# Fitting an antibody to a putative quinol monooxygenase from Vibrio

How do you grip a surface where charged, polar and greasy side chains lie side by side? That is the problem posed by this site on a putative quinol monooxygenase from Vibrio. Two helical stretches and neighbouring loops and strands present lysines, glutamates and histidines among hydrophobic residues, and any polar group we cover needs a partner to replace the water it loses.

Here is the target: MTTKTVVARIYANSKHTKLVEKSLQKLSQKVLNKEPGVLEYRLHRDSEIPNLYVMIESYENEEAFQHHLNTEHLKIFQKEIEGKLEELSWRELTPV

And here is our starting antibody Fv: VH: QVQLQQPGAELVKPGASVKLSCKASGYTFTGYIYHWVKQRPGRGLEWIGRIDTTTDSVKYNEKFKSKATLTVDKPSSTAYMQLSSLTSEDSAVYYCAREPADSLDDDLYWGQGTTLTVSS VL: QAVVTQESALTTSPGETVTLTCRSSTGAVTTYMLANWVQEKPDHLFTGLIGGDLSRVPGVPARFSGSLIGDKAALTITGAQTEDEAIYFCALEYMLTMVFGGGTKLTVL

Predicted starting complex, target first:
């Protein structure tokens, strides 16, 4: 019923920044073109902190978000970046 | 070998409906998206829509929303497109193409097309 | 609705390198999009060449490659052969929709 908005922060290890960025771009391409109910999936780089990426995500509902979490392309992404990040976190946001 | 089998031709009368088939063989039918494409001479290719066998979602080109209905029959490994209220503008070659729904590759495999003739 | 534009015709010679381009009316072809390339030969024989991730479809000769160049998707044939004479369509996929270009007729003399 309620749109799901998520902000994910991906802080790459400095040795792997190019690989992590490429993997994030590939992931974005798959999410936008394969998953129903995705409204937004936009990759950003922080303007001041090197190696920090932010994904801004919106889903039509909880069902679309749960589908996203169970896709094979997300699992493949997670394996590609294993051991290559300093930090990975995400937060759900509520519109004001 | 991946194959999408389509009947070579269909002849139908104006005002009727037709259900075009696309039968998969050589792979597991589910886990794929099936696209439908229209080709008329000199008009290039027009995308009609897609049906995702993993999520059961369907997406149509707005131009074709009132003309085409996409379905699948998973037990027979067949994708279908029904065209309604046929006119001479619907005479064309219609292709199905498959795209992986959730894998690393994005390869499209094409059927050989069905030539639809709408004629009195 | 996006319009996808390709060269209408190109001529090359055997052994030459030729690049076909694919442009969107909505702006640059970005890494968020899938850019597919398909070959049409007589009679209505469609063969996928380049998948949306720009990788070569299995079985397609190594002389075919896909890329993004500037704001466009590109298909490069390195060392064109006479059997490459065909019509080439790009298809841009974005947010579960697909739009075909008008096709490029490639002549190999």
């Amino acid at each position: 019923m309620t749109t799901k908005t998520v902000v994910a922060r991906i802080y790459a290890n400095s040795k792997h920044t190019k690989l992590v960025e490429k993997s994030l771009q590939k992931l974005s391409q798959k999410v936008l073109n394969k998953e129903p109910g995705v409204l937004e999936y936009r990759l950003h780089r922080d303007s001041e902190i090197p190696n920090l990426y932010v994904m801004i995500e919106s889903y039509e509902n909880e069902e679309a978000f749960q589908h996203h979490l169970n896709t094979e392309h997300l699992k493949i992404f997670q394996k590609e970046i294993e051991g290559k990040l300093e930090e990975l976190s995400w937060r759900e946001l509520t519109p004001v | 070998q991946v194959q999408l089998q389509q009947p070579g031709a269909e002849l139908v009368k104006p005002g009727a409906s037709v259900k075009l088939s696309c039968k998969a063989s050589g792979y597991t039918f589910t886990g794929y998206i099936y696209h439908w494409v229209k080709q008329r001479p000199g008009r290039g290719l027009e995308w009609i829509g897609r049906i995702d066998t993993t999520t059961d979602s369907v997406k149509y080109n707005e131009k074709f929303k009132s003309k085409a209905t996409l379905t699948v029959d998973k037990p027979s490994s067949t994708a279908y497109m029904q065209l309604s209220s046929l006119t001479s503008e619907d005479s064309a070659v219609y292709y199905c193409a498959r795209e992986p729904a959730d894998s690393l590759d994005d390869d499209l495999y094409w059927g050989q097309g069905t030539t639809l003739t709408v004629s009195s | 609705q996006a319009v996808v534009t390709q060269e209408s015709a190109l001529t090359t010679s055997p052994g030459e390198t030729v690049t076909l381009t694919c442009r969107s009316s909505t702006g640059a072809v970005t890494t968020y999009m899938l850019a597919n390339w398909v070959q049409e030969k007589p009679d209505h024989l469609f063969t996928g060449l380049i998948g949306g991730d720009l990788s070569r479809v299995p079985g397609v000769p190594a002389r075919f490659s896909g890329s993004l160049i500037g704001d466009k998707a590109a298909l490069t044939i390195t060392g064109a052969q006479t059997e490459d004479e065909a019509i080439y369509f790009c298809a841009l996929e974005y947010m579960l929709t697909m739009v075909f270009g008008g096709g490029t007729k490639l002549t190999v003399l």

Numbering runs sequentially along each chain. Every structure and every effect on binding you will see is computed, not measured.

## Light-chain L34E

With light-chain L34E, the binder is predicted to be looser than the starting design. Leu34 rests against the target's Gln29 and Asn33. Glutamate keeps those contacts and adds a salt bridge to target Lys30, but heavy-chain Leu104 loses its backbone hydrogen bond to that lysine. The new charge pair may not repay that loss and the cost of desolvation.

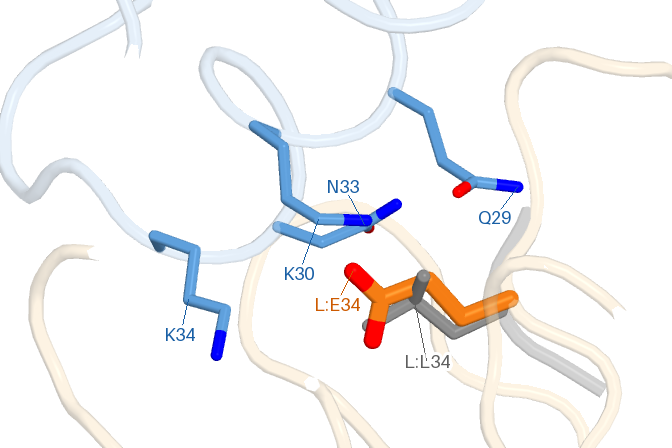
Light-chain L34E near target Gln29, Lys30 and Asn33, with the old side chain gray, the new one orange and target residues blue. Here and below, any dashes link polar atoms that lie close in one sampled model; the text counts only contacts that most of the models share.

## Light-chain M95A

Relative to the starting design, light-chain M95A seems, in the prediction, to strongly disfavor complex formation. Met95 lies against target Leu32 and Leu39, while its backbone hydrogen-bonds to Asn33. Alanine yields no reliable pose, suggesting that the long nonpolar side chain serves as an anchor.

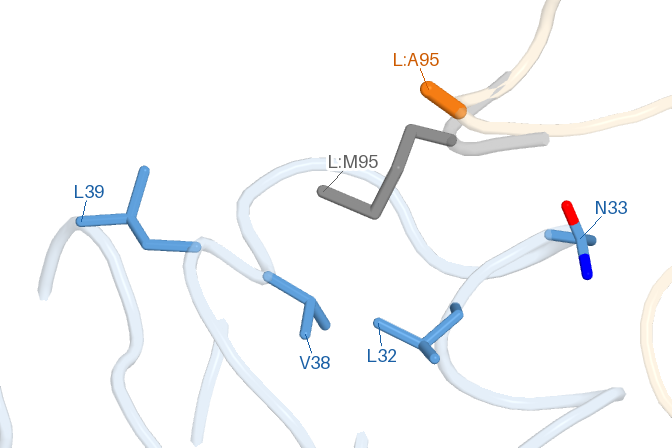
Light-chain M95A beside target Leu32, Asn33 and Leu39.

## Heavy-chain D102E

As far as predicted binding goes, heavy-chain D102E is beneficial, and we keep it. Asp102 already hydrogen-bonds to target Glu72 and His73. Glutamate retains backbone bonds there, gives up the bond to the His73 side chain and gains one to His67. The extra methylene plausibly brings the carboxylate to a better partner.

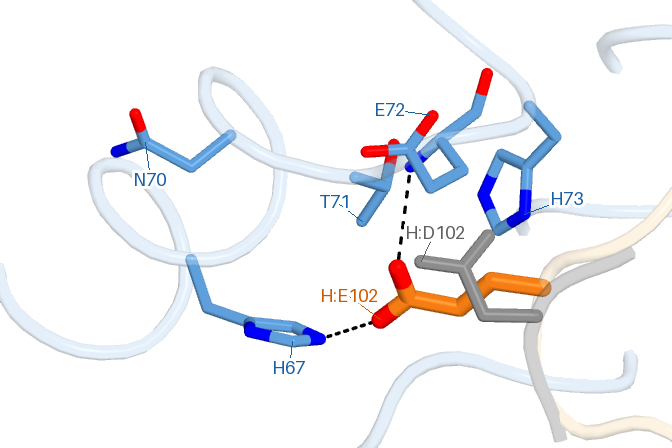
Heavy-chain D102E among target His67, Thr71, Glu72 and His73.

## Heavy-chain D105L

Bearing heavy-chain D105L, the binder is expected to bind much less strongly than the best design so far. Asp105 only grazes target Lys30, and leucine finds no lasting contact. Yet heavy-chain Glu102 loses its bond to target His67 and its packing against His73, so the aspartate may support the loop's shape.

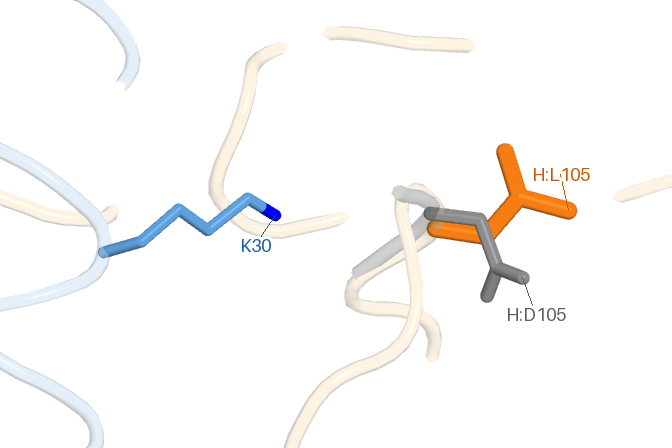
Heavy-chain D105L near target Lys30.

## Heavy-chain A101L and light-chain Y94F

If the binder acquires heavy-chain A101L and light-chain Y94F, the modelled complex is less stable. Leu101 gains contact with target Lys34. Phe94, lacking tyrosine's hydroxyl, loses the hydrogen bond to target Arg42, and the backbone bond to Asn33 goes too. Heavy-chain Glu102 also lets go of target His67. We cannot divide the blame between the replacements.

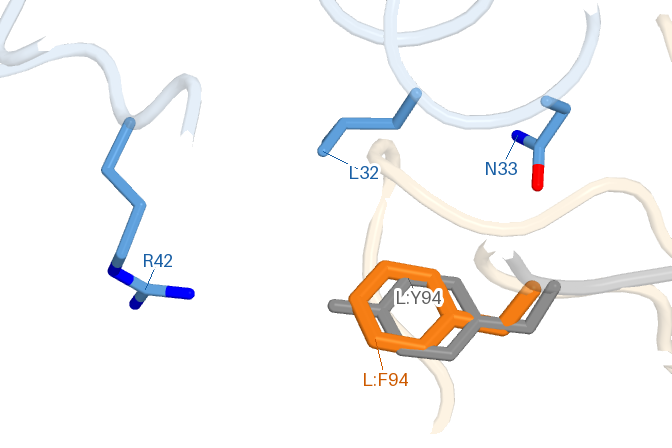
Light-chain Y94F beside target Leu32, Asn33 and Arg42.

## Light-chain E93Q and L96R

With light-chain E93Q and L96R, we get a predicted tighter binder, and both carry forward. Position 93 brushes target Asn33 before and after. Arg96 covers target Asn33, Lys34 and Pro36 as leucine did, but loses Glu35. The contacts do not explain the gain, and neither replacement can claim it alone.

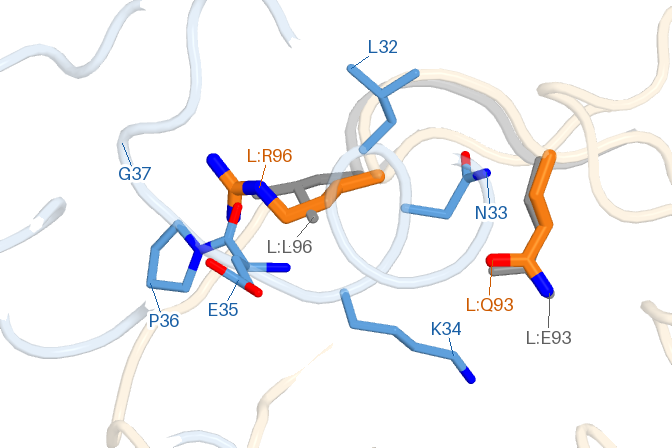
Light-chain L96R and E93Q along the target stretch from Leu32 to Gly37.

## Heavy-chain D52N and E102R

Relative to the best design so far, heavy-chain D52N with E102R is computed to strongly disfavor complex formation. Asp52 hardly meets target Lys34, whereas Glu102 bonds to His67, Glu72 and His73. No trustworthy pose emerges. A long cation may fit poorly where a carboxylate accepted hydrogen bonds, though Asn52 could contribute too.

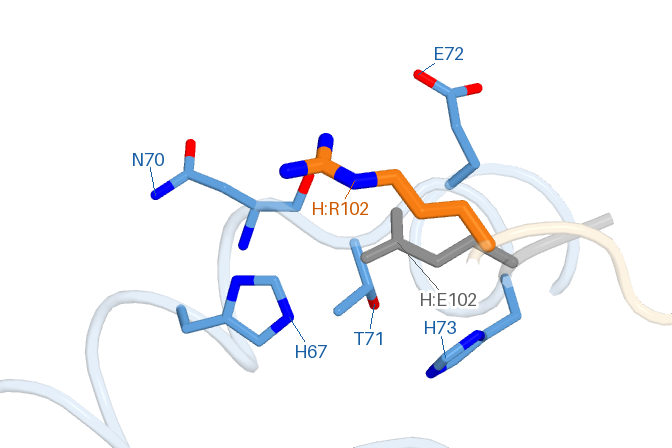
Heavy-chain E102R, laid onto the earlier design's pose, near target His67, Thr71, Glu72 and His73.

## Heavy-chain A101S

For predicted binding, heavy-chain A101S is about neutral, so alanine stays. Both side chains merely skim target Lys34 and His73, and the added hydroxyl finds no partner on the target.

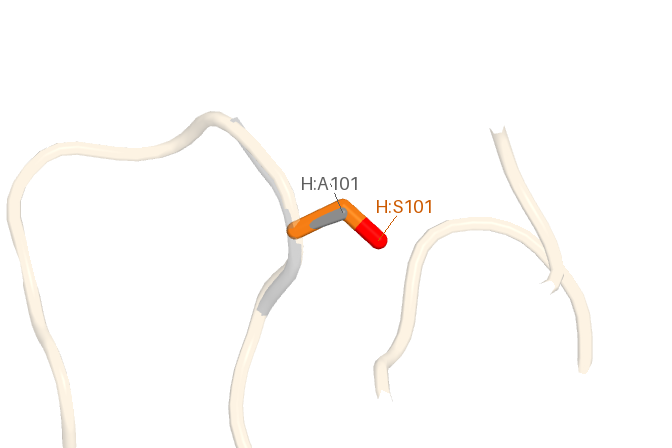
Heavy-chain A101S, with no target residue close enough to be drawn.

## Heavy-chain L104F

Carrying heavy-chain L104F, the binder is expected to bind with roughly unchanged strength, so leucine stays. Leu104 touches target Ile76 and bonds through its backbone to Lys30. Phenylalanine keeps both and spreads onto Lys26, Lys30 and His73. Broader contact alone is apparently not enough.

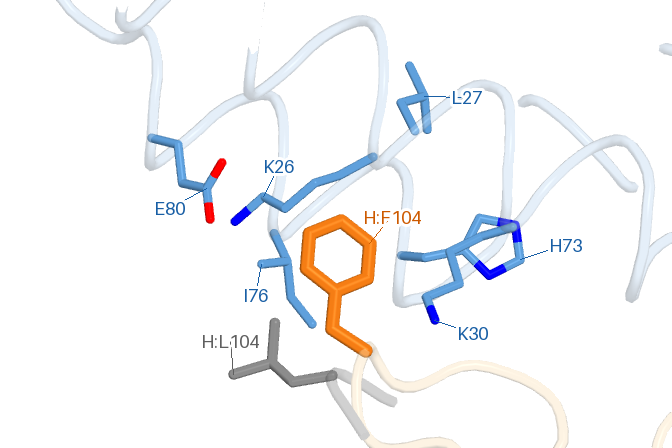
Heavy-chain L104F among target Lys26, Lys30, His73 and Ile76.

## Light-chain Q93A

Give the binder light-chain Q93A, and the complex is predicted to be far less stable. Either residue has only marginal contact with target Asn33. The losses lie elsewhere: heavy-chain Asp106 drops its salt bridge to target Lys34, and light-chain Tyr32 its contact with Ser28 and backbone bond to Asn33. Gln93 probably braces the surrounding loops.

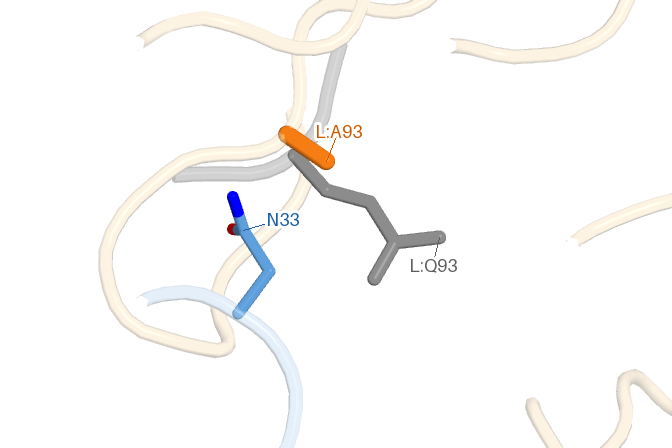
Light-chain Q93A near target Asn33.

## Heavy-chain R50W and S103T

With heavy-chain R50W and S103T, the modelled binder is much looser than the best design so far. Arg50 donates hydrogen bonds to the backbone of target Asn33 and Lys34, which tryptophan only brushes. Thr103 gains a backbone bond to target Lys30. Losing arginine is the likelier cause, but this design cannot separate the two.

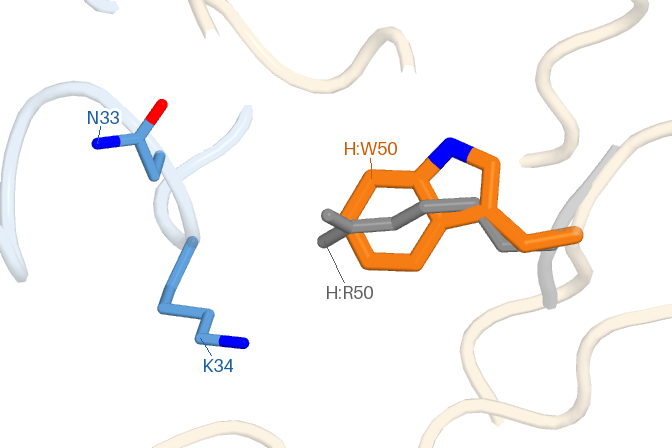
Heavy-chain R50W beside target Asn33 and Lys34.

## Heavy-chain L104W

Relative to the best design so far, heavy-chain L104W is predicted to favor complex formation, and we keep it. Where leucine rested against target Ile76, tryptophan also covers Lys26, Leu27, Lys30, His73, Phe77 and Glu80. It hydrogen-bonds to Glu80 and adds a backbone bond to Lys26. Nearby, heavy-chain Ser103 and Asp105 gain backbone bonds to target Lys30, and light-chain Asp53 forms a salt bridge with Lys26. Indole seems to offer what phenylalanine lacks: greater reach between the helices, plus an NH donor.

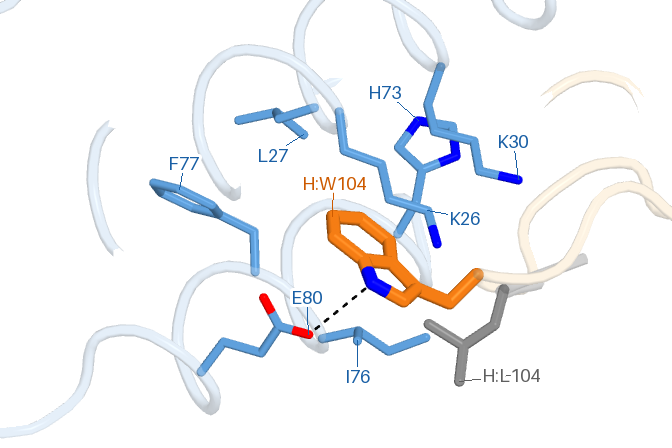
Heavy-chain L104W among target Lys26, Leu27, Lys30, His73, Ile76, Phe77 and Glu80.

## Heavy-chain R50N

As computed binding goes, heavy-chain R50N is detrimental. Arginine's bond to the backbone of target Asn33 disappears, and asparagine makes no persistent contact, presumably being too short. Heavy-chain Trp104 also loses its backbone bond to target Lys30, and light-chain Arg96 its contact with Pro36.

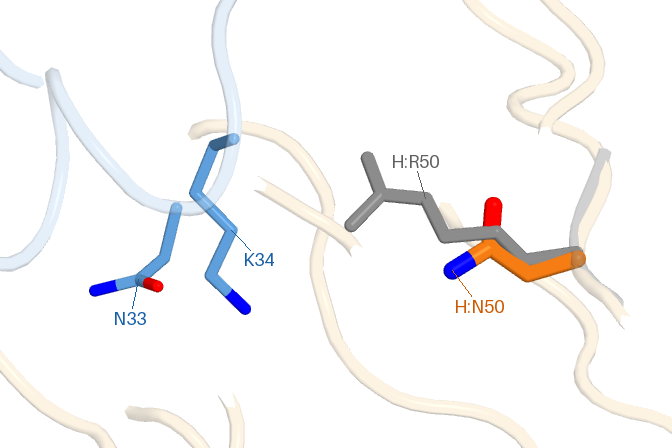
Heavy-chain R50N near target Asn33 and Lys34.

## Heavy-chain W104H

Bearing heavy-chain W104H, the binder is predicted to bind less strongly. Histidine retains only what leucine had: contact with target Ile76 and the backbone bond to Lys30. The neighbouring bonds that arrived with tryptophan vanish. An aromatic NH seems insufficient on so small a ring.

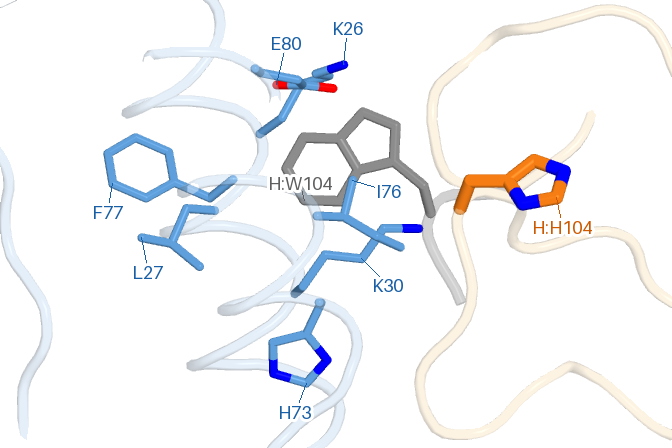
Heavy-chain W104H among target Lys26, Lys30, Ile76, Phe77 and Glu80.

## Heavy-chain E102Q

Assuming the binder acquires heavy-chain E102Q, we expect a less stable complex. Glutamine keeps the bonds to the backbone of target Glu72 and His73 but loses the one to His67, and heavy-chain Trp104 slips off target Leu27. Since glutamine matches glutamate's length, the carboxylate itself appears to matter.

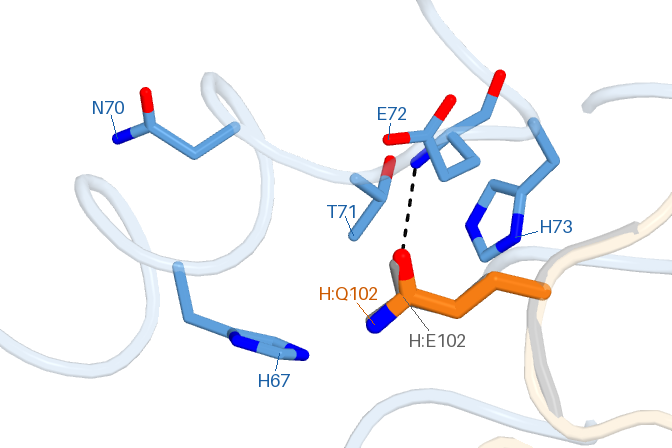
Heavy-chain E102Q among target His67, Thr71, Glu72 and His73.

## Heavy-chain R50D

With heavy-chain R50D, the binder is predicted to be looser than the best design so far. Aspartate cannot donate arginine's hydrogen bond to the backbone of target Asn33, and it settles on no other contact. Heavy-chain Trp104 and light-chain Tyr94 lose their backbone bonds to target Lys30 and Asn33, respectively. All the replacements here point toward a long, flexible donor.

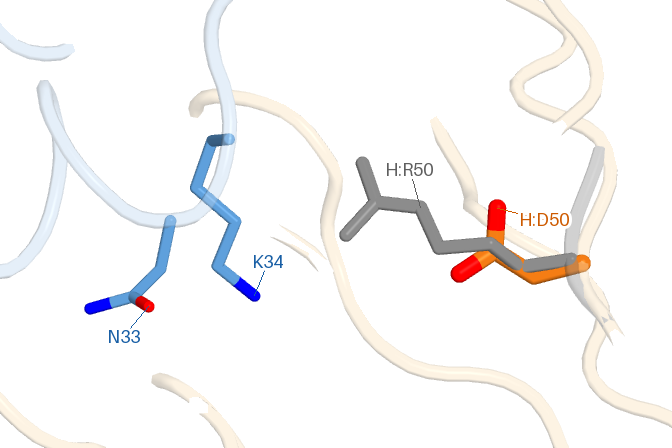
Heavy-chain R50D near target Asn33 and Lys34.

## What this target wants

The best design overall carries heavy-chain D102E and L104W with light-chain E93Q and L96R. It is predicted to bind far better than the start, with a confidently modelled interface.

Here is its sequence: VH: QVQLQQPGAELVKPGASVKLSCKASGYTFTGYIYHWVKQRPGRGLEWIGRIDTTTDSVKYNEKFKSKATLTVDKPSSTAYMQLSSLTSEDSAVYYCAREPAESWDDDLYWGQGTTLTVSS VL: QAVVTQESALTTSPGETVTLTCRSSTGAVTTYMLANWVQEKPDHLFTGLIGGDLSRVPGVPARFSGSLIGDKAALTITGAQTEDEAIYFCALQYMRTMVFGGGTKLTVL

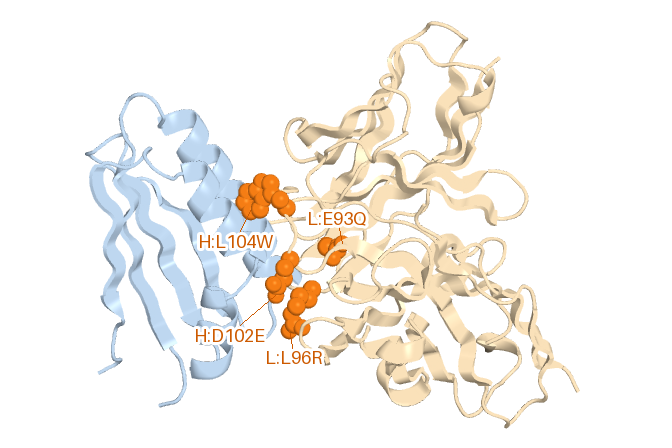
The whole final complex, with the target pale blue, the binder pale orange and side chains that differ from the start as orange spheres.

On the heavy chain, the predictions favor tryptophan at 104, reaching between the target's helices to Glu80, glutamate at 102 for target His67, and arginine at 50 for the backbone of target Asn33. Heavy-chain Glu99 and Asp106 pair with target Lys34, and Asp106 with Lys30 as well, though neither was varied.

On the light chain, they favor a long nonpolar side chain at 95 against target Leu32 and Leu39, and leucine over glutamate at 34. Gln93 and Arg96 are favored as a pair, and Tyr94 appears worth keeping for its bond to target Arg42.

They argue against shortening these anchors, removing the carboxylate at heavy-chain 102, or assuming that an extra salt bridge must help. And they warn against treating residues with little target contact as free to change: heavy-chain Asp105 and light-chain Gln93 seem to hold the rest of the interface in place.